Mutating a nanobody against a Clostridium helix-turn-helix protein

The surface this nanobody covers is mostly helical: a patch of tyrosines, methionines and alanine, bordered by charged and polar side chains and by the target's N-terminus. It belongs to a DNA-binding helix-turn-helix protein from Clostridium, and the sequence used may be just one domain. All structures and binding outcomes here are computed predictions, and none comes from an experiment.

Target sequence: MEILTLGEKIKRRRKELDMTLKDLAADRITPGQISLVESGRSNPSMDLLEYLAGALKTSTEYLMESEETQAEKICMYYEQMAEAYILTEDYITAEKYIENAMFYAEKYNLEYRKAKNLHLRATIHKRKR

Starting nanobody: QVQLQESGGGLVQAGGSLRLSCATSTHLSSGVPFAWFRQAPGKEREFVAVLPGNGGSTDYANSVKNRFTISRDNAKNTVYLQMNSLKPEDTAVYYCAAANLFSSGDSSSNAWNWGQGTQVTVSS

A model of the two together, with the target as the first chain:
Amino acid sequence: MEILTLGEKIKRRRKELDMTLKDLAADRITPGQISLVESGRSNPSMDLLEYLAGALKTSTEYLMESEETQAEKICMYYEQMAEAYILTEDYITAEKYIENAMFYAEKYNLEYRKAKNLHLRATIHKRKR
Amino acid sequence: QVQLQESGGGLVQAGGSLRLSCATSTHLSSGVPFAWFRQAPGKEREFVAVLPGNGGSTDYANSVKNRFTISRDNAKNTVYLQMNSLKPEDTAVYYCAAANLFSSGDSSSNAWNWGQGTQVTVSS
Repeated sequence: MEILTLGEKIKRRRKELDMTLKDLAADRITPGQISLVESGRSNPSMDLLEYLAGALKTSTEYLMESEETQAEKICMYYEQMAEAYILTEDYITAEKYIENAMFYAEKYNLEYRKAKNLHLRATIHKRKR
Repeated sequence: QVQLQESGGGLVQAGGSLRLSCATSTHLSSGVPFAWFRQAPGKEREFVAVLPGNGGSTDYANSVKNRFTISRDNAKNTVYLQMNSLKPEDTAVYYCAAANLFSSGDSSSNAWNWGQGTQVTVSS
């Protein structure tokens, strides 16, 4: 999973909906201005961001999500996958997911996520016994 | 809260194919992981397949690898499980799930938001 910029979230979501720049711009803005927003060269106003969220069938909260919040969500996803593989006793795969979670937890200094992943490692060692 | 409704279950002969659908009540963000789980009678619910968010790779339980395929159609707010080469051992209730990424505490037991389930029965 990746951490995305605002422009990358907009572009990726537009393509998921099979929309052109013209489709997203509609009669609200120009395709050229959408292109500048997607590349990070223009910072949209709140009014434009609300329009884009609506047109892209998403929320302004998602579009504006910080790198730290994204990193925390990525950690939580990897932790959930590790737990799923622990239950099926696939500890090799579970440990790979824990390693991925720990990478983001360390990079963004997420103390609670670090502690959770250390607990998951301990759980694997207990179950292997 | 995302509401999930599975469909497409039924009775199928061994070696057959079936496609499950999971309709969601809200638009699926590409950042929200979705999974299929299954539960056979008298067994624990087990992981089957996952569609991660944003640039992640799909993953599968070893028991279903190369037979099952998870996919999504964002325009229809629907997640699918294509099940091929079905075996009697695949008989279970199949659940669609969305990752619950807003758990506020340590060791949350509510890792997933669950659908109602759809029965799949594979006869020999």

Numbering runs sequentially along each chain, without an antibody scheme. Mutations are always in the binder, and each trial is compared with the parent, the best design so far.

At the start, the binder's CDR1 loop reaches target R13, E16 and K57. Binder P33, F47, V50 and P52 cover the patch formed by target Y77, M81, A84 and Y85, while CDR3 meets target K73, M76, Q80 and Y112.

Problem 1. What does H27→Y/N54→D/A99→L/N110→S, spanning all three CDRs, do?

Solution. Predicted binding is stronger, and this variant becomes the parent. Where alanine only grazed target Q80, L99 rests against target Y77 and Q80, plausibly filling spare room. D54 keeps the backbone hydrogen bond to target E2 and adds contact with target L4. Y27 trades hydrogen bonds to target R13 and K57 for packing against target R13 and T58. Position 110 stays unengaged, and binder A111 loses its backbone bond to target Q80. No single mutation can claim the gain.

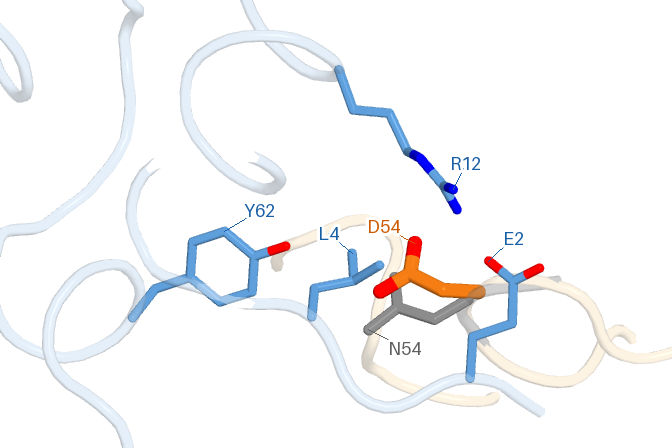
N54→D, with the old side chain in gray, the new in orange, and target E2, L4, R12 and Y62 in blue. Throughout, dashed lines are the polar contacts of just the one model drawn; the text follows the consensus of the predictions, so the two can differ.

Problem 2. How does Y27→W/P33→Y in CDR1 fare?

Solution. Computed binding goes down sharply. In the parent, Y27 lies against target R13 and T58, and P33 against target Y77. The larger rings may not fit, but the variant has no reliable placement from which to read new contacts.

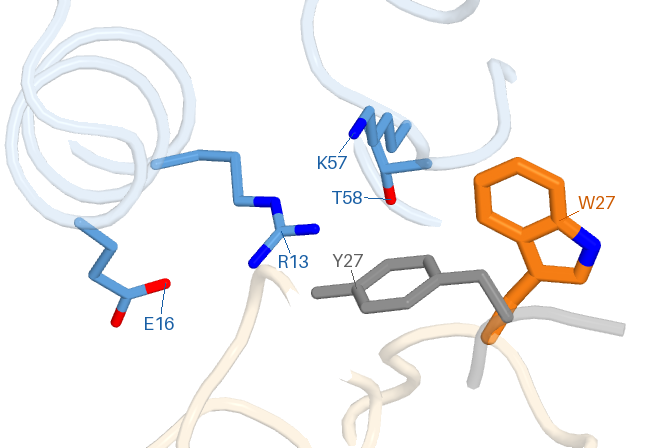
Y27→W beside target R13, E16, K57 and T58.

Problem 3. What follows from D59→L/L101→I/S104→A/A111→P in CDR2 and CDR3?

Solution. The variant scores far below the parent, and its binding geometry is uncertain. Leucine cannot reproduce the hydrogen bonds from binder D59 to target Y85 and Y97, a likely cost. Isoleucine also reshapes the side chain that met target K73 and M76. Binder S104 and A111 had no lasting contacts, although proline could distort the loop.

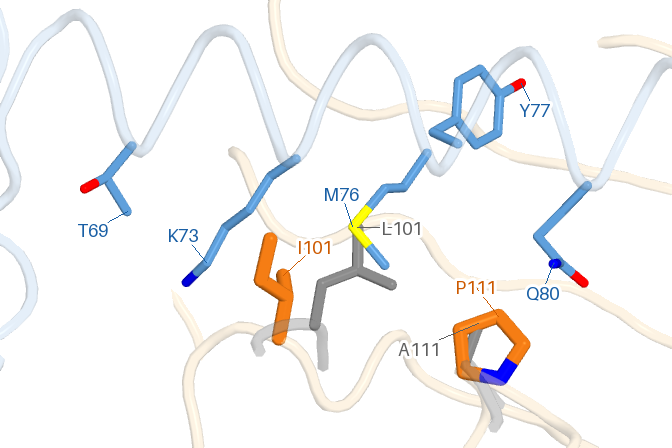
L101→I/A111→P overlaid on the parent's pose, near target K73, M76, Y77 and Q80.

Problem 4. How does Y27→H/P33→D/L99→V/F102→Y, in CDR1 and CDR3, compare?

Solution. This set is computed to be highly unfavorable, with no dependable pose. Binder P33 and L99 both leaned on target Y77, so a charge at one and a shorter side chain at the other may leave that ring poorly covered. The changes at binder Y27, which met target R13 and T58, and at the unengaged F102 cannot be judged separately.

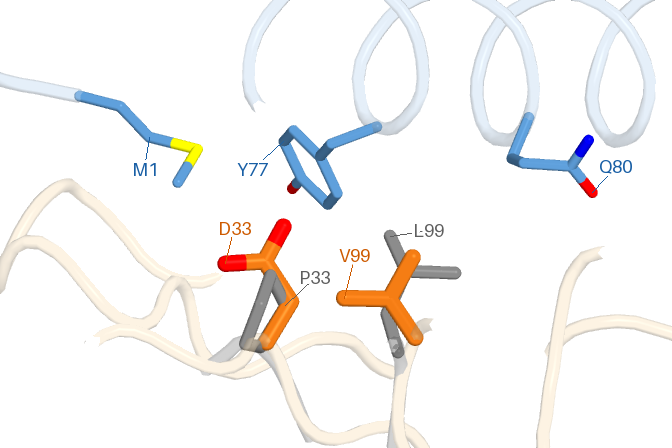
P33→D/L99→V overlaid on the parent's pose, with target M1, Y77 and Q80.

Problem 5. What happens with Y27→D/P52→I in CDR1 and CDR2?

Solution. Predicted binding is much weaker. The binder gives up the aromatic ring beside target R13 and T58, and the rigid proline against target M1 and Y77. The new complex is too uncertain to show which loss matters.

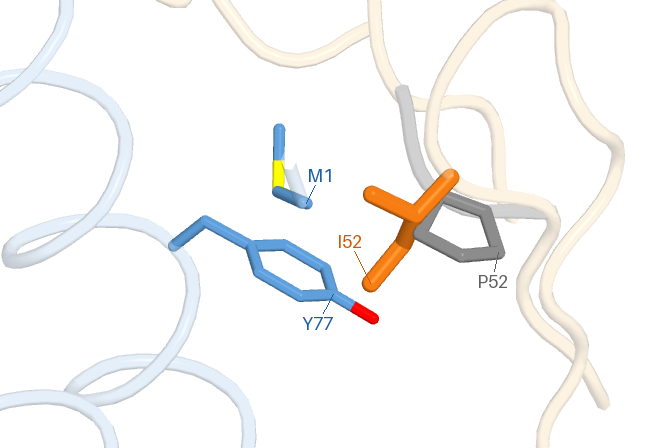
P52→I overlaid on the parent's pose, beside target M1 and Y77.

Problem 6. Where does P52→F/G53→R/D59→V/L101→I, mostly in CDR2, stand?

Solution. It scores far below the parent and cannot be placed reliably. Bulky residues replace compact ones near target M1, valine cannot hydrogen-bond to target Y85 and Y97 as aspartate did, and the leucine on target K73 and M76 is altered. Crowding and lost polar pairing are both plausible causes.

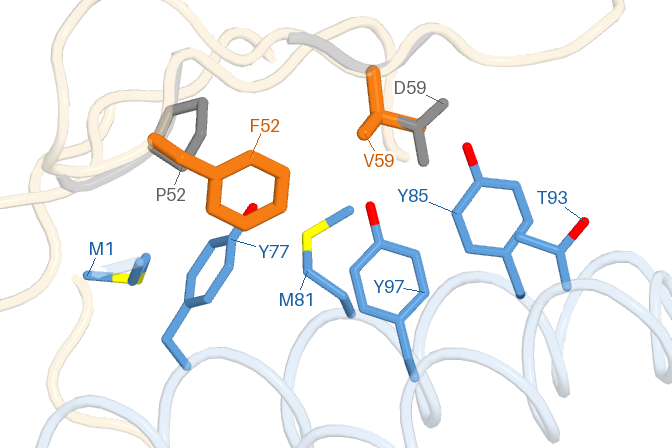
P52→F/D59→V overlaid on the parent's pose, with target M1, Y77, M81, Y85 and Y97.

Problem 7. What is the effect of P52→I/G105→D in CDR2 and CDR3?

Solution. Computed binding drops steeply, leaving no trustworthy pose. Binder P52 touched target M1 and Y77, whereas G105 had no stable partner. Proline restricts a backbone and glycine permits unusual turns, so either replacement might change a loop's shape.

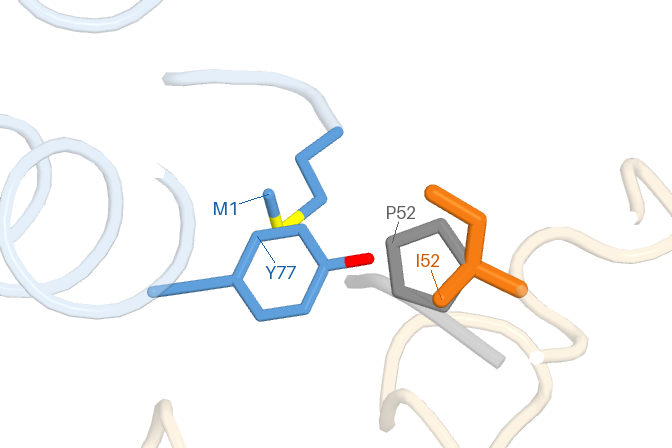
P52→I next to target M1 and Y77.

Problem 8. How does the interface respond to P33→Y/A111→F in CDR1 and CDR3?

Solution. The modelled interface deteriorates badly, and the new contacts are unresolved. Binder A111 had no persistent contact to lose, while P33 sat on target Y77. Trial 2 also included P33→Y, which suggests limited room there, though neither trial isolates it.

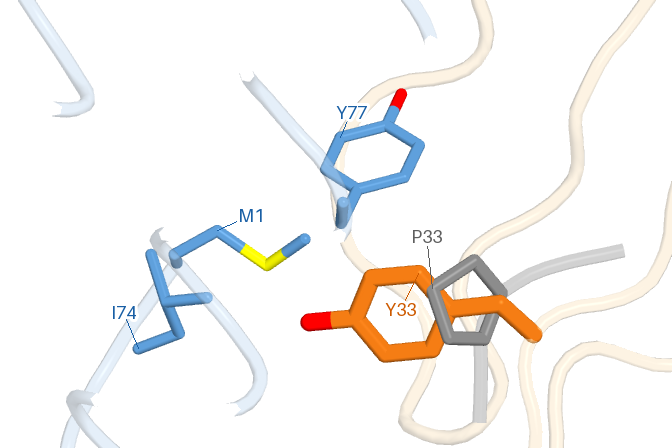
P33→Y among target M1, I74 and Y77.

Problem 9. What comes of Y27→H/L101→F in CDR1 and CDR3?

Solution. Computed binding goes up greatly, making this the new parent. F101 keeps leucine's contacts with target K73 and M76 and also reaches target M1. A broad ring probably suits methionines and the hydrocarbon stem of lysine. However, position 27 changes too, moving from target R13 and T58 to target K57, so the credit stays with the pair. Elsewhere, binder F47 gains target A84 and binder D54 gains target Y62, while binder N74 loses its hydrogen bond to target E16.

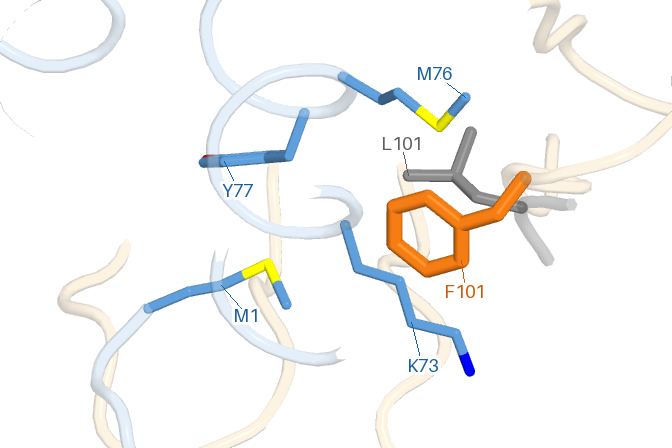
L101→F with target M1, K73, M76 and Y77.

Problem 10. What does G31→S/G56→N, in CDR1 and CDR2, do?

Solution. The pair is computed to be strongly unfavorable. Both positions only brush target M1, before and after. Binder D54, however, loses its hydrogen bonds to target E2 and Y62 and its contact with target L4, and new CDR1 contacts with target R13 and E16 do not compensate. The glycines may allow the loop shapes that hold binder D54 in place.

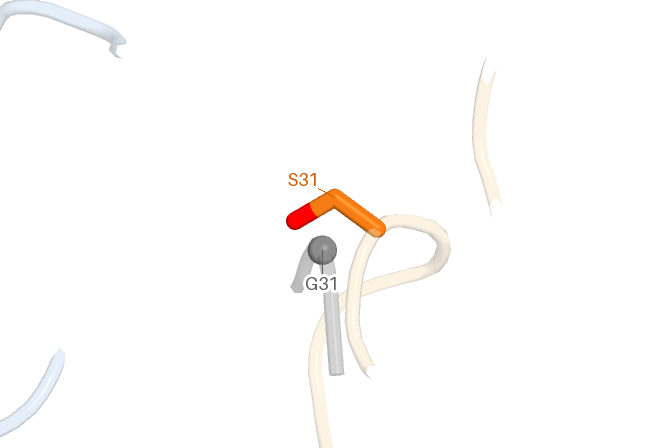
G31→S, with the parent overlaid on the new pose and no target residue near enough to draw.

Problem 11. How does S29→N/F102→M, in CDR1 and CDR3, fare?

Solution. Predicted binding is weaker. N29 finds target Y62, where serine had no regular partner, but binder D54 loses its hold on that tyrosine. In this parent F102 lies against target K73 and M76, and methionine does not maintain those contacts. Either loss could outweigh the gain.

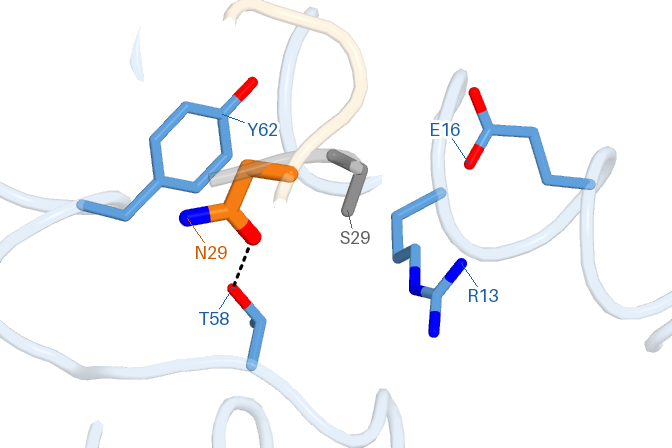
S29→N near target R13, E16, T58 and Y62.

Problem 12. What results from S29→E/P52→W in CDR1 and CDR2?

Solution. The design scores far below the parent, with no credible placement. Binder S29 had no stable contact, while P52 rested on target Y77. Tryptophan may be too large for that space, though the added charge could also contribute.

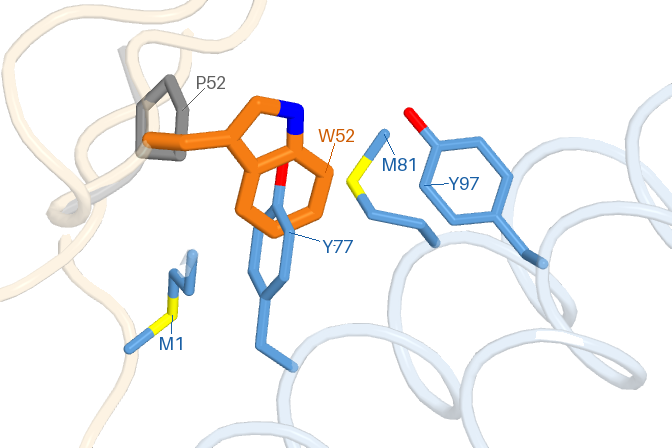
P52→W overlaid on the parent's pose, among target M1, Y77, M81 and Y97.

Problem 13. How does S29→K/P52→I/G53→A/S109→R, across all three CDRs, compare?

Solution. Computed binding goes down. K29 reaches target Y62, I52 touches target M1 as well as Y77, and binder H27 gains target R13 and T58. A53 loses glycine's faint contact with target M1, and position 109 still only skims target M76. Meanwhile, binder D54 lets go of target E2 and L4, and binder F47 of target A84. The added contacts seem to be worth less than those lost.

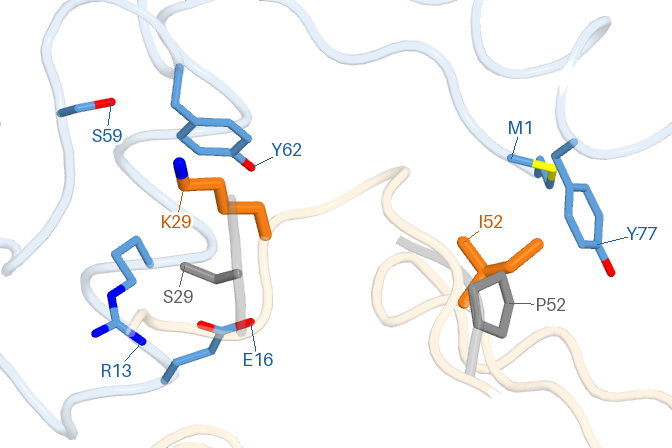
P52→I/S29→K with target M1, R13, E16, Y62 and Y77.

Problem 14. What happens with S29→F/V32→F in CDR1?

Solution. Predicted binding is far weaker. Neither position holds the target consistently before or after, so the contacts do not explain the result.

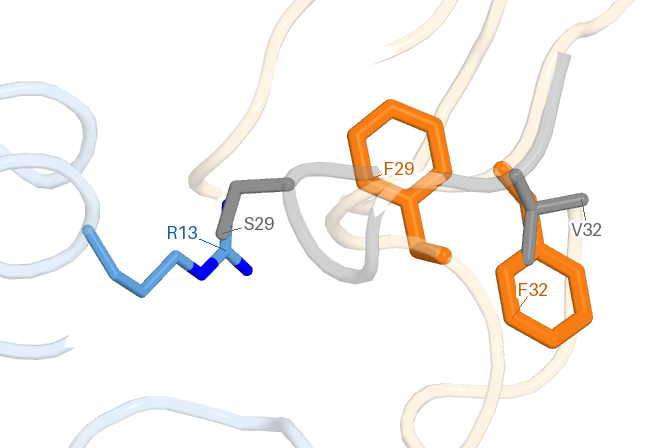
S29→F/V32→F near target R13, with the parent overlaid on the new pose.

Problem 15. What is the effect of G31→N/P52→S/S107→T/S108→D across the three CDRs?

Solution. The modelled interface deteriorates markedly. D108 keeps the backbone bond to target R113 but leaves target Y112 for target M76 and E72, where the two negative charges probably repel. Binder D54 again loses its bonds to target E2 and Y62 and its contact with target L4. N31 makes only glancing contacts, as glycine did. S52 keeps target Y77 and adds target M1, T107 settles on target Y112, and binder S110 bonds to target Q80, but these gains fall short.

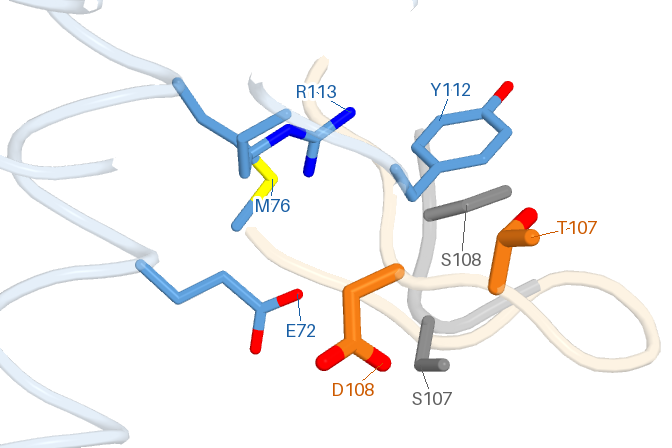
S107→T/S108→D beside target E72, M76, Y112 and R113.

Problem 16. Where does H27→Y/S108→L, in CDR1 and CDR3, stand?

Solution. It scores above the parent and replaces it. Position 27 stays on target K57. L108 exchanges serine's contacts with target Y112 and R113 for target E83, A84 and L87, plausibly burying more nonpolar surface. Binder D106 gains a salt bridge to target K116 and a backbone bond to target Q80, and binder S30 bonds to target E16. Binder F47 and F102 lose target A84 and K73, respectively. A repositioned CDR3 may explain the gain, but neither mutation is tested alone.

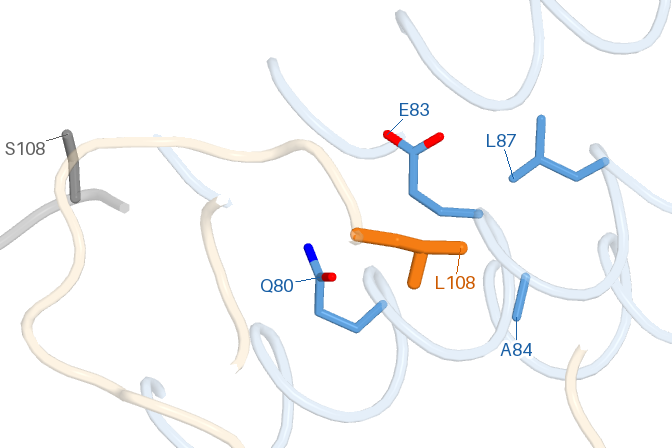
S108→L with target Q80, E83, A84 and L87, the parent overlaid on the new pose.

Problem 17. What follows from L28→Q/G53→L/F101→I/D106→N across the three CDRs?

Solution. The combination is computed to be very unfavorable. Neutral N106 loses the salt bridge to target K116 and the hydrogen bonds to target Q80 and Y112. I101 retains target K73 but not M76, and Q28 loses the backbone bond to target R13. L53 now lies against target M1, K73 and I74, and nearby contacts rearrange, with binder S30 switching from target E16 to T58. The losses appear to dominate.

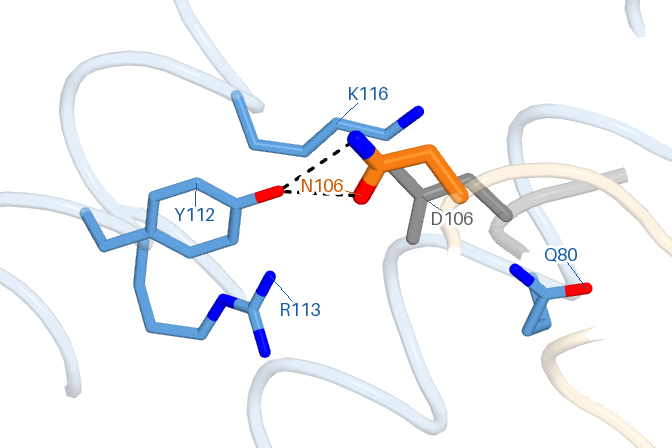
D106→N facing target Q80, Y112, R113 and K116.

The best design overall comes from trial 16. It carries H27→Y/N54→D/A99→L/L101→F/S108→L/N110→S, and its predicted binding is far stronger than that of the start, with a confidently modelled interface.

Final nanobody: QVQLQESGGGLVQAGGSLRLSCATSTYLSSGVPFAWFRQAPGKEREFVAVLPGDGGSTDYANSVKNRFTISRDNAKNTVYLQMNSLKPEDTAVYYCAALNFFSSGDSLSSAWNWGQGTQVTVSS

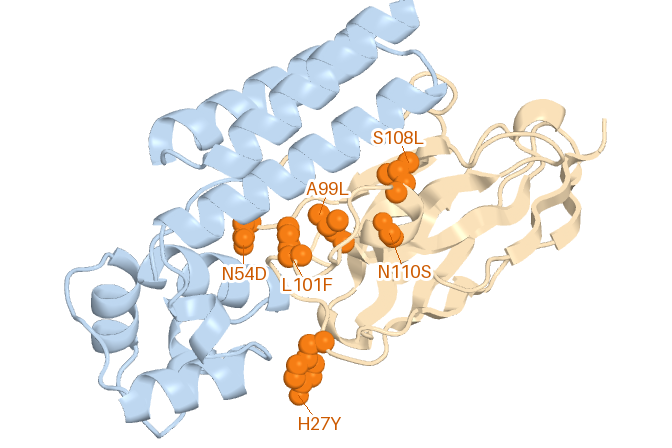
The final complex, with the target in pale blue, the binder in pale orange, and side chains that differ from the start as orange spheres.

For this target, the predictions favor nonpolar cover over the central helical patch. Binder P33, V50, P52 and L99 surround target Y77, while framework F37 and F47 cover target M81, A84 and Y85. In CDR3, the favored combinations put an aromatic ring at 101 against target K73 and M76, and leucine at 108 against target E83, A84 and L87.

Around that patch, they favor well-placed aspartates: binder D54 at target E2, L4 and Y62, binder D59 at target Y85 and Y97, and binder D106 at target Q80, Y112 and K116. At binder position 27, histidine and tyrosine both appear in improved designs.

Because every trial combines mutations, the cautions are inferences. The predictions argue against replacing binder P33, P52 or the loop glycines, removing the carboxylates at 59 and 106, adding bulky rings at 29 and 32, or placing an acid beside target E72. They favor extra packing that leaves binder D54 anchored to the target's N-terminus.